The starting design is an antibody Fv, with both chains resting against a DUF952 domain-containing protein from Alphaproteobacteria. Every structure and binding outcome here is predicted by computation, not measured.

Target sequence: MKVHCNVVYRVFKKEEFEEFKNKELFSGNTLDKESGFIHLSTKKQIFGTITKYYLEEKDLKVVKFNTSDLKHKLKWEKSRDEDFFPHFYGILRFDWITEIL

Starting design: VH: QVHLVQSGSELKKPGASVKVSCKASGYTFTDDEMKWVRQAPGQGLEWMGWIDTDTGEPAYAQGFTGRFVFSLDTSVDTAFLEISSLKTEDTGIYYCATGPSGDDDDSSSYRYDLAVWGRGTLVTVSS VL: QSVLTQPPSASGTPGQSVNISCSGSSSNIGLFSVYWYQQLPGTAPKLLIYRSDFRRSGVPDRFSGSKSDTSASLAISGLRSEDEADYYCATKDLETQQLLFGGGTKLTVL

Predicted complex (target, then binder):
């Protein structure tokens, strides 16, 4: 099922973001690699993602991407709570960033 | 190996239109975006934007959202820049550029890595 | 502000070194990689430096790039008359979502 979103978000730990910046590519953290895709969020899903996975973290970077850059490798799949979550079956590029919140 | 071949110089009057072509060879055309850069006479380089060669969707820099149109013919691996309602201030050299290198350099598919350039097309708009 | 500032000109004598500066902001040079292009008279630009400090294949090692904070520099050692050209820095700007070019530096080798 296609969800009509023009943008998606990724929550990064500070060190994760700095590595992404330095390498200009991001292939996923441990959870992403175990899942086989990079976990992304809609704007509404950001809070839930932070509280579930990043509650104890400081200095998070919330980064915005256009779905048009992710193309067919972006898939909307059911996950927890029967919600559809954006899953990216590829490598994120640093120059795709449109905003850092 | 990777080559971008641009069409020849154009001399136009204000109010006319021009269409510049950029034929790509030596790589898979849909693997990277085609970028356009302008250089007015005696001036520096100016980013115009890019077109997604897979989808045909353009992205225009500020100041180029009106009379400037990027397009493609993927059957002949060619990108186009069309300028309508030409003004004398449109005079300049128009370059196409792309990122991929065919010689195993540490090239990235980073959008702003302009590794390969066409020779430029001079468009002169004079009354 | 969304501007990359370069000195409009630079000069040196054969065998000397020159640095060409490029000043930006935290929304461009402070965030994204810097590129350097050489434009010889009457020719298209040529990529010299990418990812701030990597030389493109075929570029002599007397060309080097660096960046710190919100500024970048192109260093040319052992100047030769063939280095006489215009030099442009470039980087993405987050606020405008565009590639910025510096205004260019005309290098004269005397």
């Amino acid at each position: 099922m296609k969800v009509h979103c023009n943008v998606v978000y990724r929550v990064f730990k500070k060190e994760e973001f700095e590595e992404f910046k330095n390498k200009e590519l991001f292939s996923g953290n441990t959870l992403d690699k175990e899942s086989g895709f990079i976990h992304l969020s809609t704007k509404k899903q950001i809070f839930g993602t932070i509280t579930k996975y990043y509650l104890e973290e400081k200095d998070l970077k919330v980064v915005k991407f256009n779905t048009s850059d992710l193309k067919h490798k972006l898939k909307w799949e059911k996950s927890r709570d029967e919600d559809f979550f954006p899953h990216f079956y590829g490598i994120l590029r640093f120059d795709w960033i449109t905003e850092i919140l | 190996q990777v080559h971008l071949v641009q069409s020849g110089s154009e001399l136009k009057k204000p109010g006319a239109s021009v269409k510049v072509s950029c034929k790509a060879s030596g790589y898979t055309f849909t693997d990277d975006e085609m970028k356009w850069v302008r250089q007015a006479p005696g001036q520096g380089l100016e980013w115009m934007g890019w077109i997604d060669t897979d989808t045909g969707e353009p992205a225009y820099a500020q100041g180029f959202t009106g009379r400037f149109v990027f397009s493609l013919d993927t059957s002949v691996d060619t990108a186009f820049l069309e300028i309508s309602s030409l003004k004398t201030e449109d005079t300049g050299i128009y370059y196409c550029a792309t990122g991929p290198s065919g010689d195993d350099d540490d090239s990235s598919s980073y959008r702003y890595d302009l590794a390969v350039w066409g020779r430029g097309t001079l468009v002169t708009v004079s009354s | 502000q969304s501007v990359l500032t370069q000195p409009p000109s630079a000069s040196g004598t054969p065998g000397q070194s020159v640095n060409i500066s490029c000043s930006g902001s935290s929304s461009n040079i402070g965030l994204f990689s810097v590129y350097w292009y050489q434009q010889l008279p009457g020719t298209a630009p040529k990529l010299l430096i990418y990812r701030s400090d990597f030389r493109r294949s075929g570029v002599p090692d007397r060309f080097s790039g660096s960046k710190s904070d919100t500024s970048a520099s192109l260093a040319i050692s052992g100047l030769r008359s063939e280095d006489e050209a215009d030099y442009y820095c470039a980087t993405k700007d987050l606020e405008t979502q565009q590639l910025l070019f510096g205004g260019g530096t005309k290098l004269t080798v005397l």

Numbering is sequential along each chain. Light-chain Leu31, Phe32 and Leu94 cover a largely hydrophobic target patch formed by Phe94, Ile97, Thr98 and Ile100, while light-chain Lys92 and Gln97 hydrogen-bond to the target backbone there. Heavy-chain Asp52 and Asp54 form salt bridges with target Lys71, and heavy-chain Arg111 with target Asp69. This is the initial baseline, the design against which mutations are compared.

We begin by mutating heavy-chain arginine 111 to tryptophan and light-chain serine 33 to arginine. The arginine pairs with target Asp69 and makes a backbone hydrogen bond to Asp95; the serine hydrogen-bonds to target Glu24. For this pair, predicted binding is far lower, and no reliable pose emerges. Tryptophan cannot form the salt bridge, a plausible cause, though the bulkier light-chain residue could also contribute.

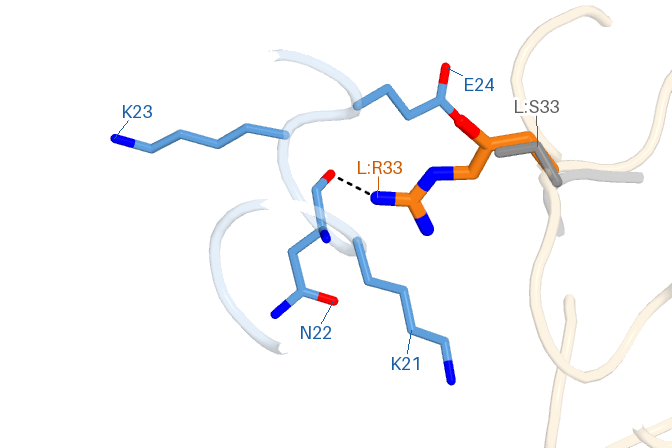
Light-chain serine 33 to arginine beside target Lys21, Asn22, Lys23 and Glu24, with the old side chain gray, the new one orange and target residues blue. Only one of the repeated predictions is pictured each time, with dashes for its possible hydrogen bonds; the text counts only contacts that most of the models share.

The next design changes heavy-chain glycine 102 to asparagine, serine 109 to leucine and tyrosine 110 to leucine, all in CDR-H3. The glycine has no lasting contact, the serine grazes target Arg93, and the tyrosine brushes target Glu24, Arg93 and Asp95. The variant is expected to bind about as tightly as the baseline. Heavy-chain Leu109 gains a backbone hydrogen bond to target Arg93, but this edge of the interface seems tolerant of different side chains.

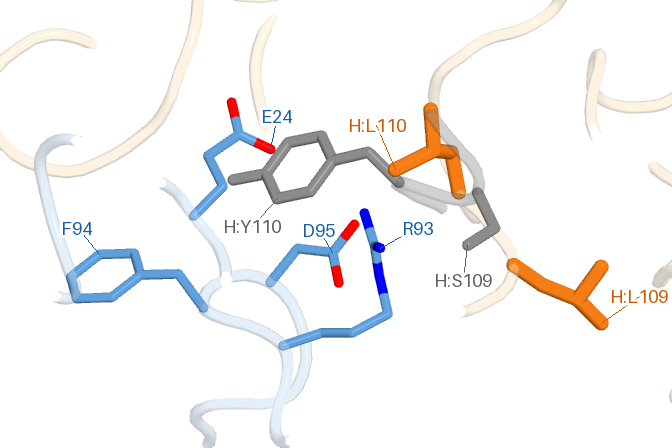
Heavy-chain tyrosine 110 to leucine and serine 109 to leucine, near target Glu24, Arg93 and Asp95.

Now take heavy-chain aspartate 54 to serine, heavy-chain serine 109 to threonine and light-chain leucine 31 to proline. The old residues respectively pair with target Lys71, graze Arg93 and pack against Ile100. What these mutations produce is weaker predicted binding. Heavy-chain Thr109 engages target Arg93 and the proline still reaches Ile100, but the serine gives up the salt bridge and light-chain Leu94 loses target Ile97. Either loss could outweigh the gain.

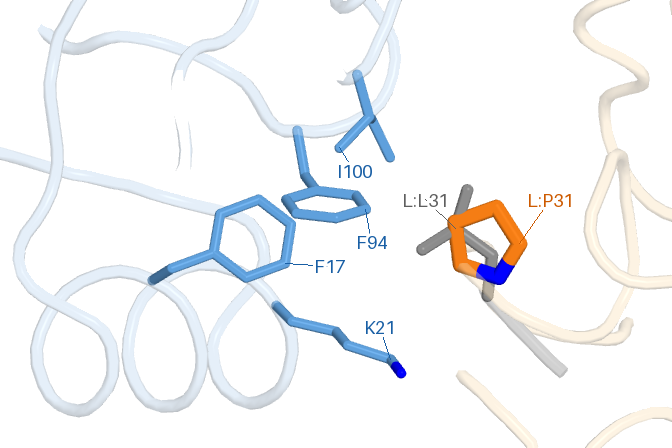
Light-chain leucine 31 to proline, with target Phe17, Lys21, Phe94 and Ile100.

Another design combines heavy-chain tyrosine 112 to glutamine with light-chain leucine 31 to phenylalanine and phenylalanine 32 to tyrosine. The original side chains rest on target Asp95, Ile100 and Phe94, respectively. Here computed binding is lower. The glutamine loses contact and the pose shifts: light-chain Phe31 spreads over target Phe94, Ile97 and Ile100, while light-chain Tyr32 moves to target Asp95 and Ile97. Backbone hydrogen bonds to target Lys21 and from light-chain Lys92 to target Ile97 disappear, so the new contacts probably come at the expense of a better fit.

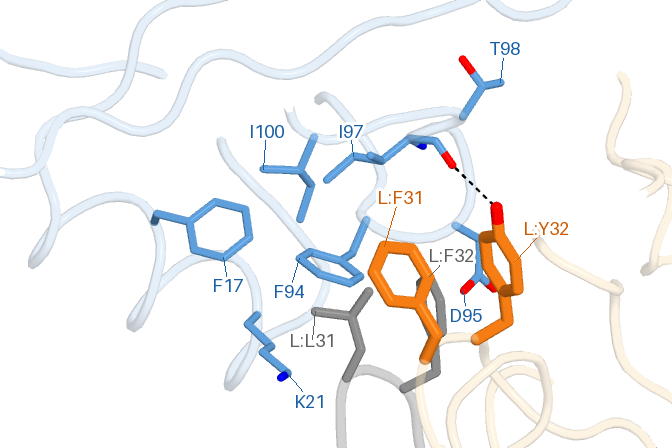
Light-chain leucine 31 to phenylalanine and phenylalanine 32 to tyrosine, with target Phe94, Asp95, Ile97 and Ile100.

Consider heavy-chain aspartate 54 to glutamate, heavy-chain tyrosine 110 to phenylalanine and light-chain serine 33 to lysine. The aspartate pairs with target Lys71, the tyrosine makes only glancing contacts, and the serine hydrogen-bonds to target Glu24. This variant is predicted to bind more tightly and becomes the baseline. The glutamate keeps the salt bridge, and the phenylalanine settles against target Glu24 and Leu25. The lysine lies along target Asn22 and Glu24, hydrogen-bonding to the Asn22 backbone, and light-chain Arg51 now pairs with target Glu24. Fuller engagement of this stretch probably helps, though no single mutation can take the credit.

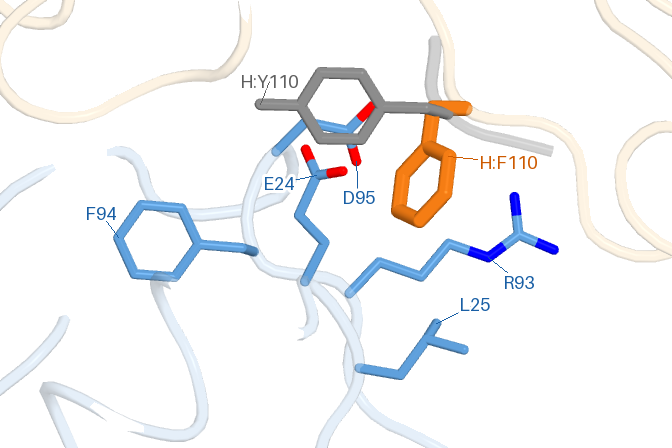
Heavy-chain tyrosine 110 to phenylalanine, near target Glu24, Leu25 and Arg93.

From here we mutate heavy-chain aspartate 52 to asparagine and phenylalanine 110 to proline. The aspartate pairs with target Lys71, and the ring lies against target Glu24 and Leu25. The result is weaker modelled binding. The neutral amide only skims target Ser68 and Lys71, and proline only skims Arg93 and Asp95. Lost charge pairing and lost packing are both reasonable explanations.

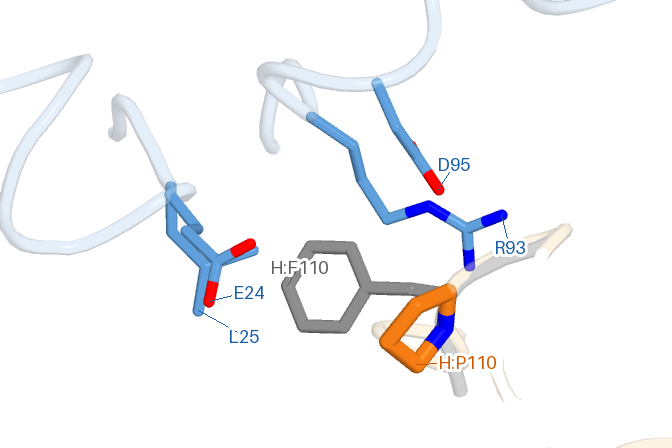
Heavy-chain phenylalanine 110 to proline, with target Glu24, Leu25, Arg93 and Asp95.

Next come heavy-chain aspartate 32 to tyrosine, heavy-chain aspartate 113 to glycine and light-chain glutamine 97 to asparagine. Neither aspartate holds the target, while the glutamine packs against target Thr98 and hydrogen-bonds to its backbone. For this set, predicted binding is higher, and all three carry forward. The asparagine preserves the glutamine's interactions and the other new residues make no stable contact, so the contacts do not explain the gain.

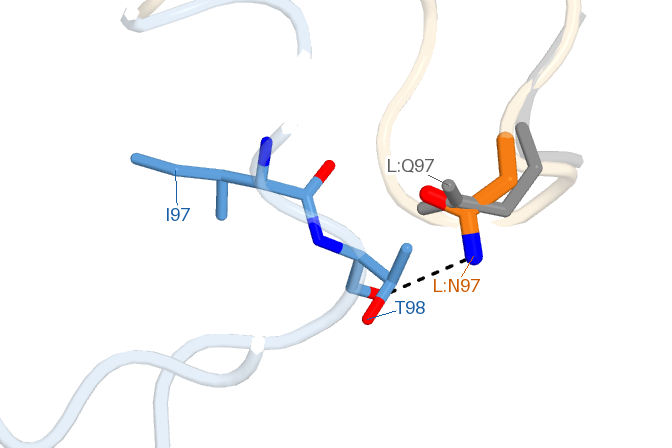
Light-chain glutamine 97 to asparagine, beside target Ile97 and Thr98.

We then change heavy-chain glutamate 54 to aspartate, light-chain leucine 31 to arginine and light-chain phenylalanine 32 to tyrosine. The glutamate pairs with target Lys71; both light-chain residues touch target Phe94, and the leucine also touches Ile100. The variant is expected to bind far less tightly, and its pose is unresolved. Aspartate formed the same salt bridge earlier, so suspicion falls on bringing a charge and a hydroxyl onto the hydrophobic patch.

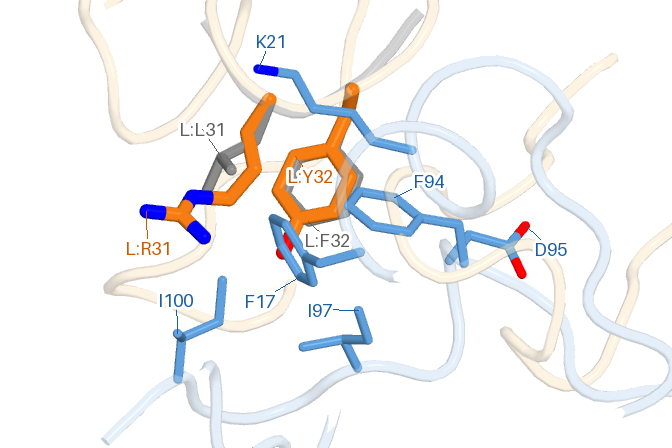
Light-chain leucine 31 to arginine and phenylalanine 32 to tyrosine, laid onto the baseline pose near target Phe94 and Ile100.

Now consider light-chain phenylalanine 32 to isoleucine and leucine 94 to proline. The ring contacts target Phe94, and the leucine, in CDR-L3, spans target Ile97 through Ile100. What the pair produces is much weaker predicted binding, again without a trustworthy pose. Both replacements are smaller, and proline restricts the backbone, so poorer coverage of the patch is a likely cause.

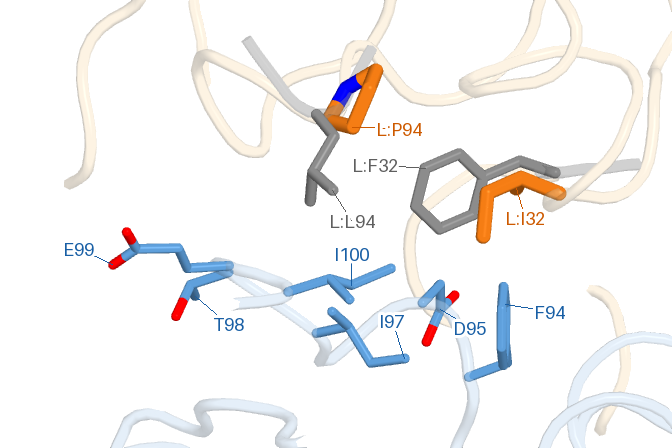
Light-chain leucine 94 to proline and phenylalanine 32 to isoleucine, laid onto the baseline pose beside target Phe94 and Ile97 through Ile100.

The following design mutates light-chain phenylalanine 54 to glutamate and glutamine 98 to serine, neither of which has a persistent target contact. Computed binding is higher, making this the baseline. The new residues also stay off the target, but light-chain Lys33 adds a hydrogen bond to target Asn22. Any benefit is presumably indirect.

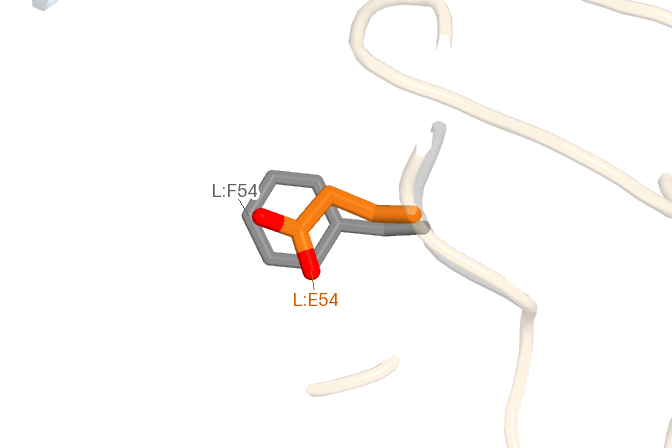
Light-chain phenylalanine 54 to glutamate, with no target residue close enough to draw.

Take heavy-chain serine 101 to glycine, with light-chain leucine 31 to isoleucine and phenylalanine 32 to isoleucine. The serine has no regular contact; the others cover target Ile100 and Phe94. This variant is predicted to bind far less tightly. The isoleucines still reach the patch, but light-chain Lys33 loses a hydrogen bond to target Asn22, and light-chain Lys92 and Leu94 lose packing against target Asp95 and Glu99. Shape seems to matter here as well as hydrophobicity.

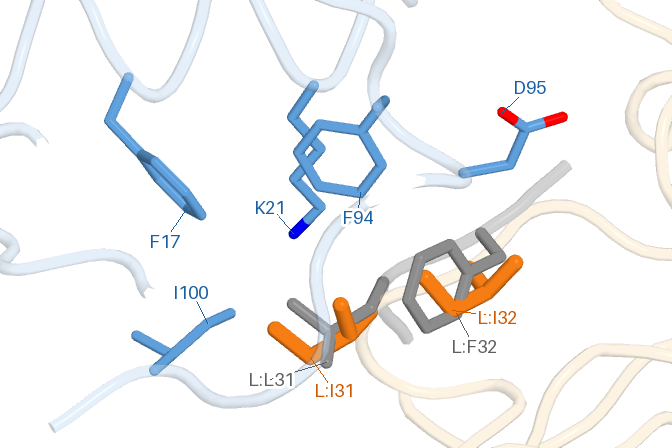
Light-chain leucine 31 to isoleucine and phenylalanine 32 to isoleucine, near target Phe94 and Ile100.

Heavy-chain glutamate 54 to aspartate and light-chain asparagine 97 to glutamine restore starting residues at positions that contact target Lys71 and Thr98. These reversions leave predicted binding about the same, and the baseline stays. Both positions keep their interactions, although light-chain Lys92 no longer packs against target Asp95. Either side-chain length apparently serves, suggesting that the earlier gains owe more to the accompanying mutations.

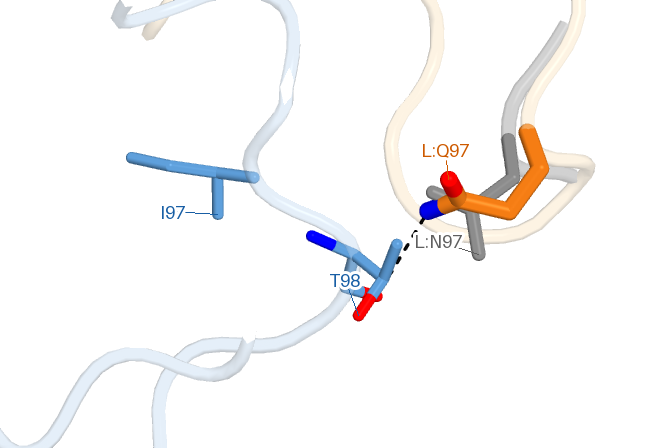
Light-chain asparagine 97 to glutamine, beside target Ile97 and Thr98.

We turn to heavy-chain glutamate 57 to leucine and glycine 102 to alanine. The glutamate just brushes target Ser68, and the glycine has no lasting contact. Modelled binding is steady, so the baseline is kept. Neither replacement engages the target, consistent with both positions being peripheral.

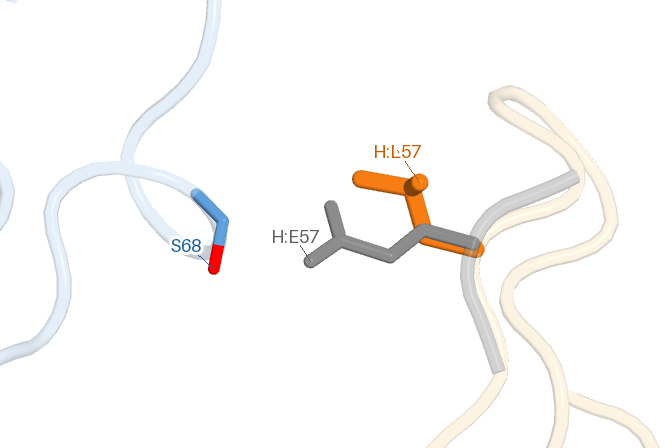
Heavy-chain glutamate 57 to leucine, near target Ser68.

Another design pairs light-chain leucine 31 to glutamate with light-chain lysine 92 to arginine. The leucine touches target Ile100; the lysine packs against target Asp95 and hydrogen-bonds to the backbone of Asp95 and Ile97. The variant is expected to bind much less tightly. The glutamate gains a salt bridge to target Lys21, and the arginine keeps the hydrogen bonds. However, light-chain Gly30 loses its bond to target Lys21, light-chain Leu94 loses target Ile97 and Glu99, and heavy-chain Arg111 approaches the like-charged target Arg93. The new salt bridge evidently cannot offset these disturbances.

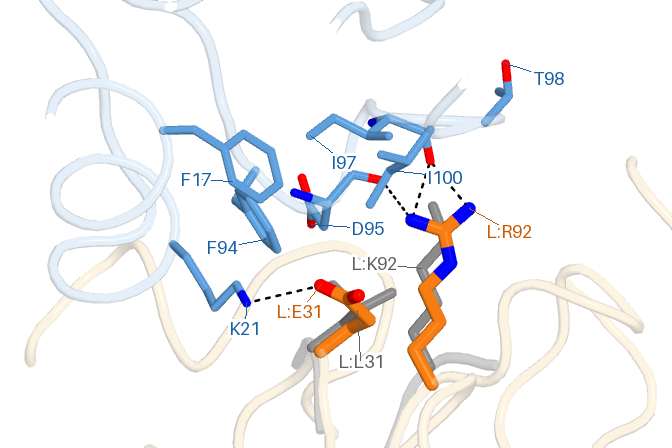
Light-chain lysine 92 to arginine and leucine 31 to glutamate, with target Lys21, Asp95, Ile97 and Ile100.

Consider light-chain leucine 31 to tyrosine and phenylalanine 32 to isoleucine, again at the residues covering target Ile100 and Phe94. This exchange produces far weaker predicted binding. The tyrosine reaches both target residues and the isoleucine touches Phe94 and Asp95, while light-chain Leu94 loses target Glu99. The contacts hardly explain so large a drop, but moving the ring one position along apparently does not replace it.

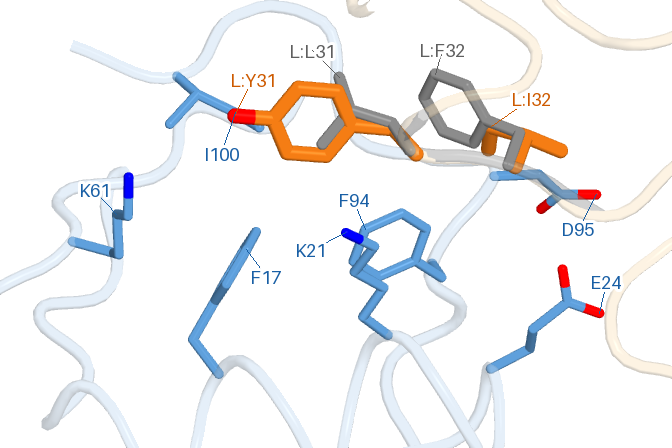
Light-chain leucine 31 to tyrosine and phenylalanine 32 to isoleucine, near target Phe94, Asp95 and Ile100.

The best design overall carries heavy-chain Tyr32, Glu54, Phe110 and Gly113, and light-chain Lys33, Glu54, Asn97 and Ser98. It has a confidently modelled interface and is predicted to bind far better than the start.

Final design: VH: QVHLVQSGSELKKPGASVKVSCKASGYTFTDYEMKWVRQAPGQGLEWMGWIDTETGEPAYAQGFTGRFVFSLDTSVDTAFLEISSLKTEDTGIYYCATGPSGDDDDSSSFRYGLAVWGRGTLVTVSS VL: QSVLTQPPSASGTPGQSVNISCSGSSSNIGLFKVYWYQQLPGTAPKLLIYRSDERRSGVPDRFSGSKSDTSASLAISGLRSEDEADYYCATKDLETNSLLFGGGTKLTVL

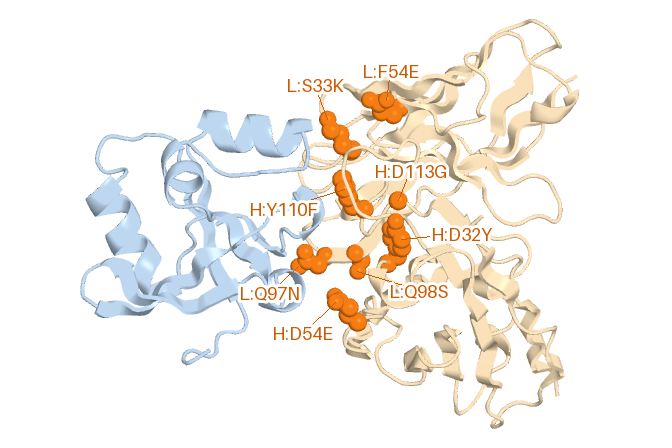
The whole final complex, with the target pale blue, the binder pale orange and side chains that differ from the start as orange spheres.

For this target, the predictions favor light-chain Leu31, Phe32 and Leu94 over the patch from target Phe94 to Ile100, with light-chain Lys92 and an amide side chain at light-chain 97 bonding to the target backbone. Around target Asn22 and Glu24 they favor light-chain Lys33 and Arg51, and possibly phenylalanine at heavy-chain 110. They also favor complementary charges: acids at heavy-chain 52 and 54 for target Lys71, and heavy-chain Arg111 for target Asp69, with heavy-chain Tyr112 resting on target Asp95.

The predictions argue against removing those salt bridges, or introducing charge, proline or a different shape over the hydrophobic patch. Every design that alters light-chain Leu31 or Phe32 fares worse, although each carries other mutations too, so the evidence supports preserving the patch as a whole more firmly than any single residue.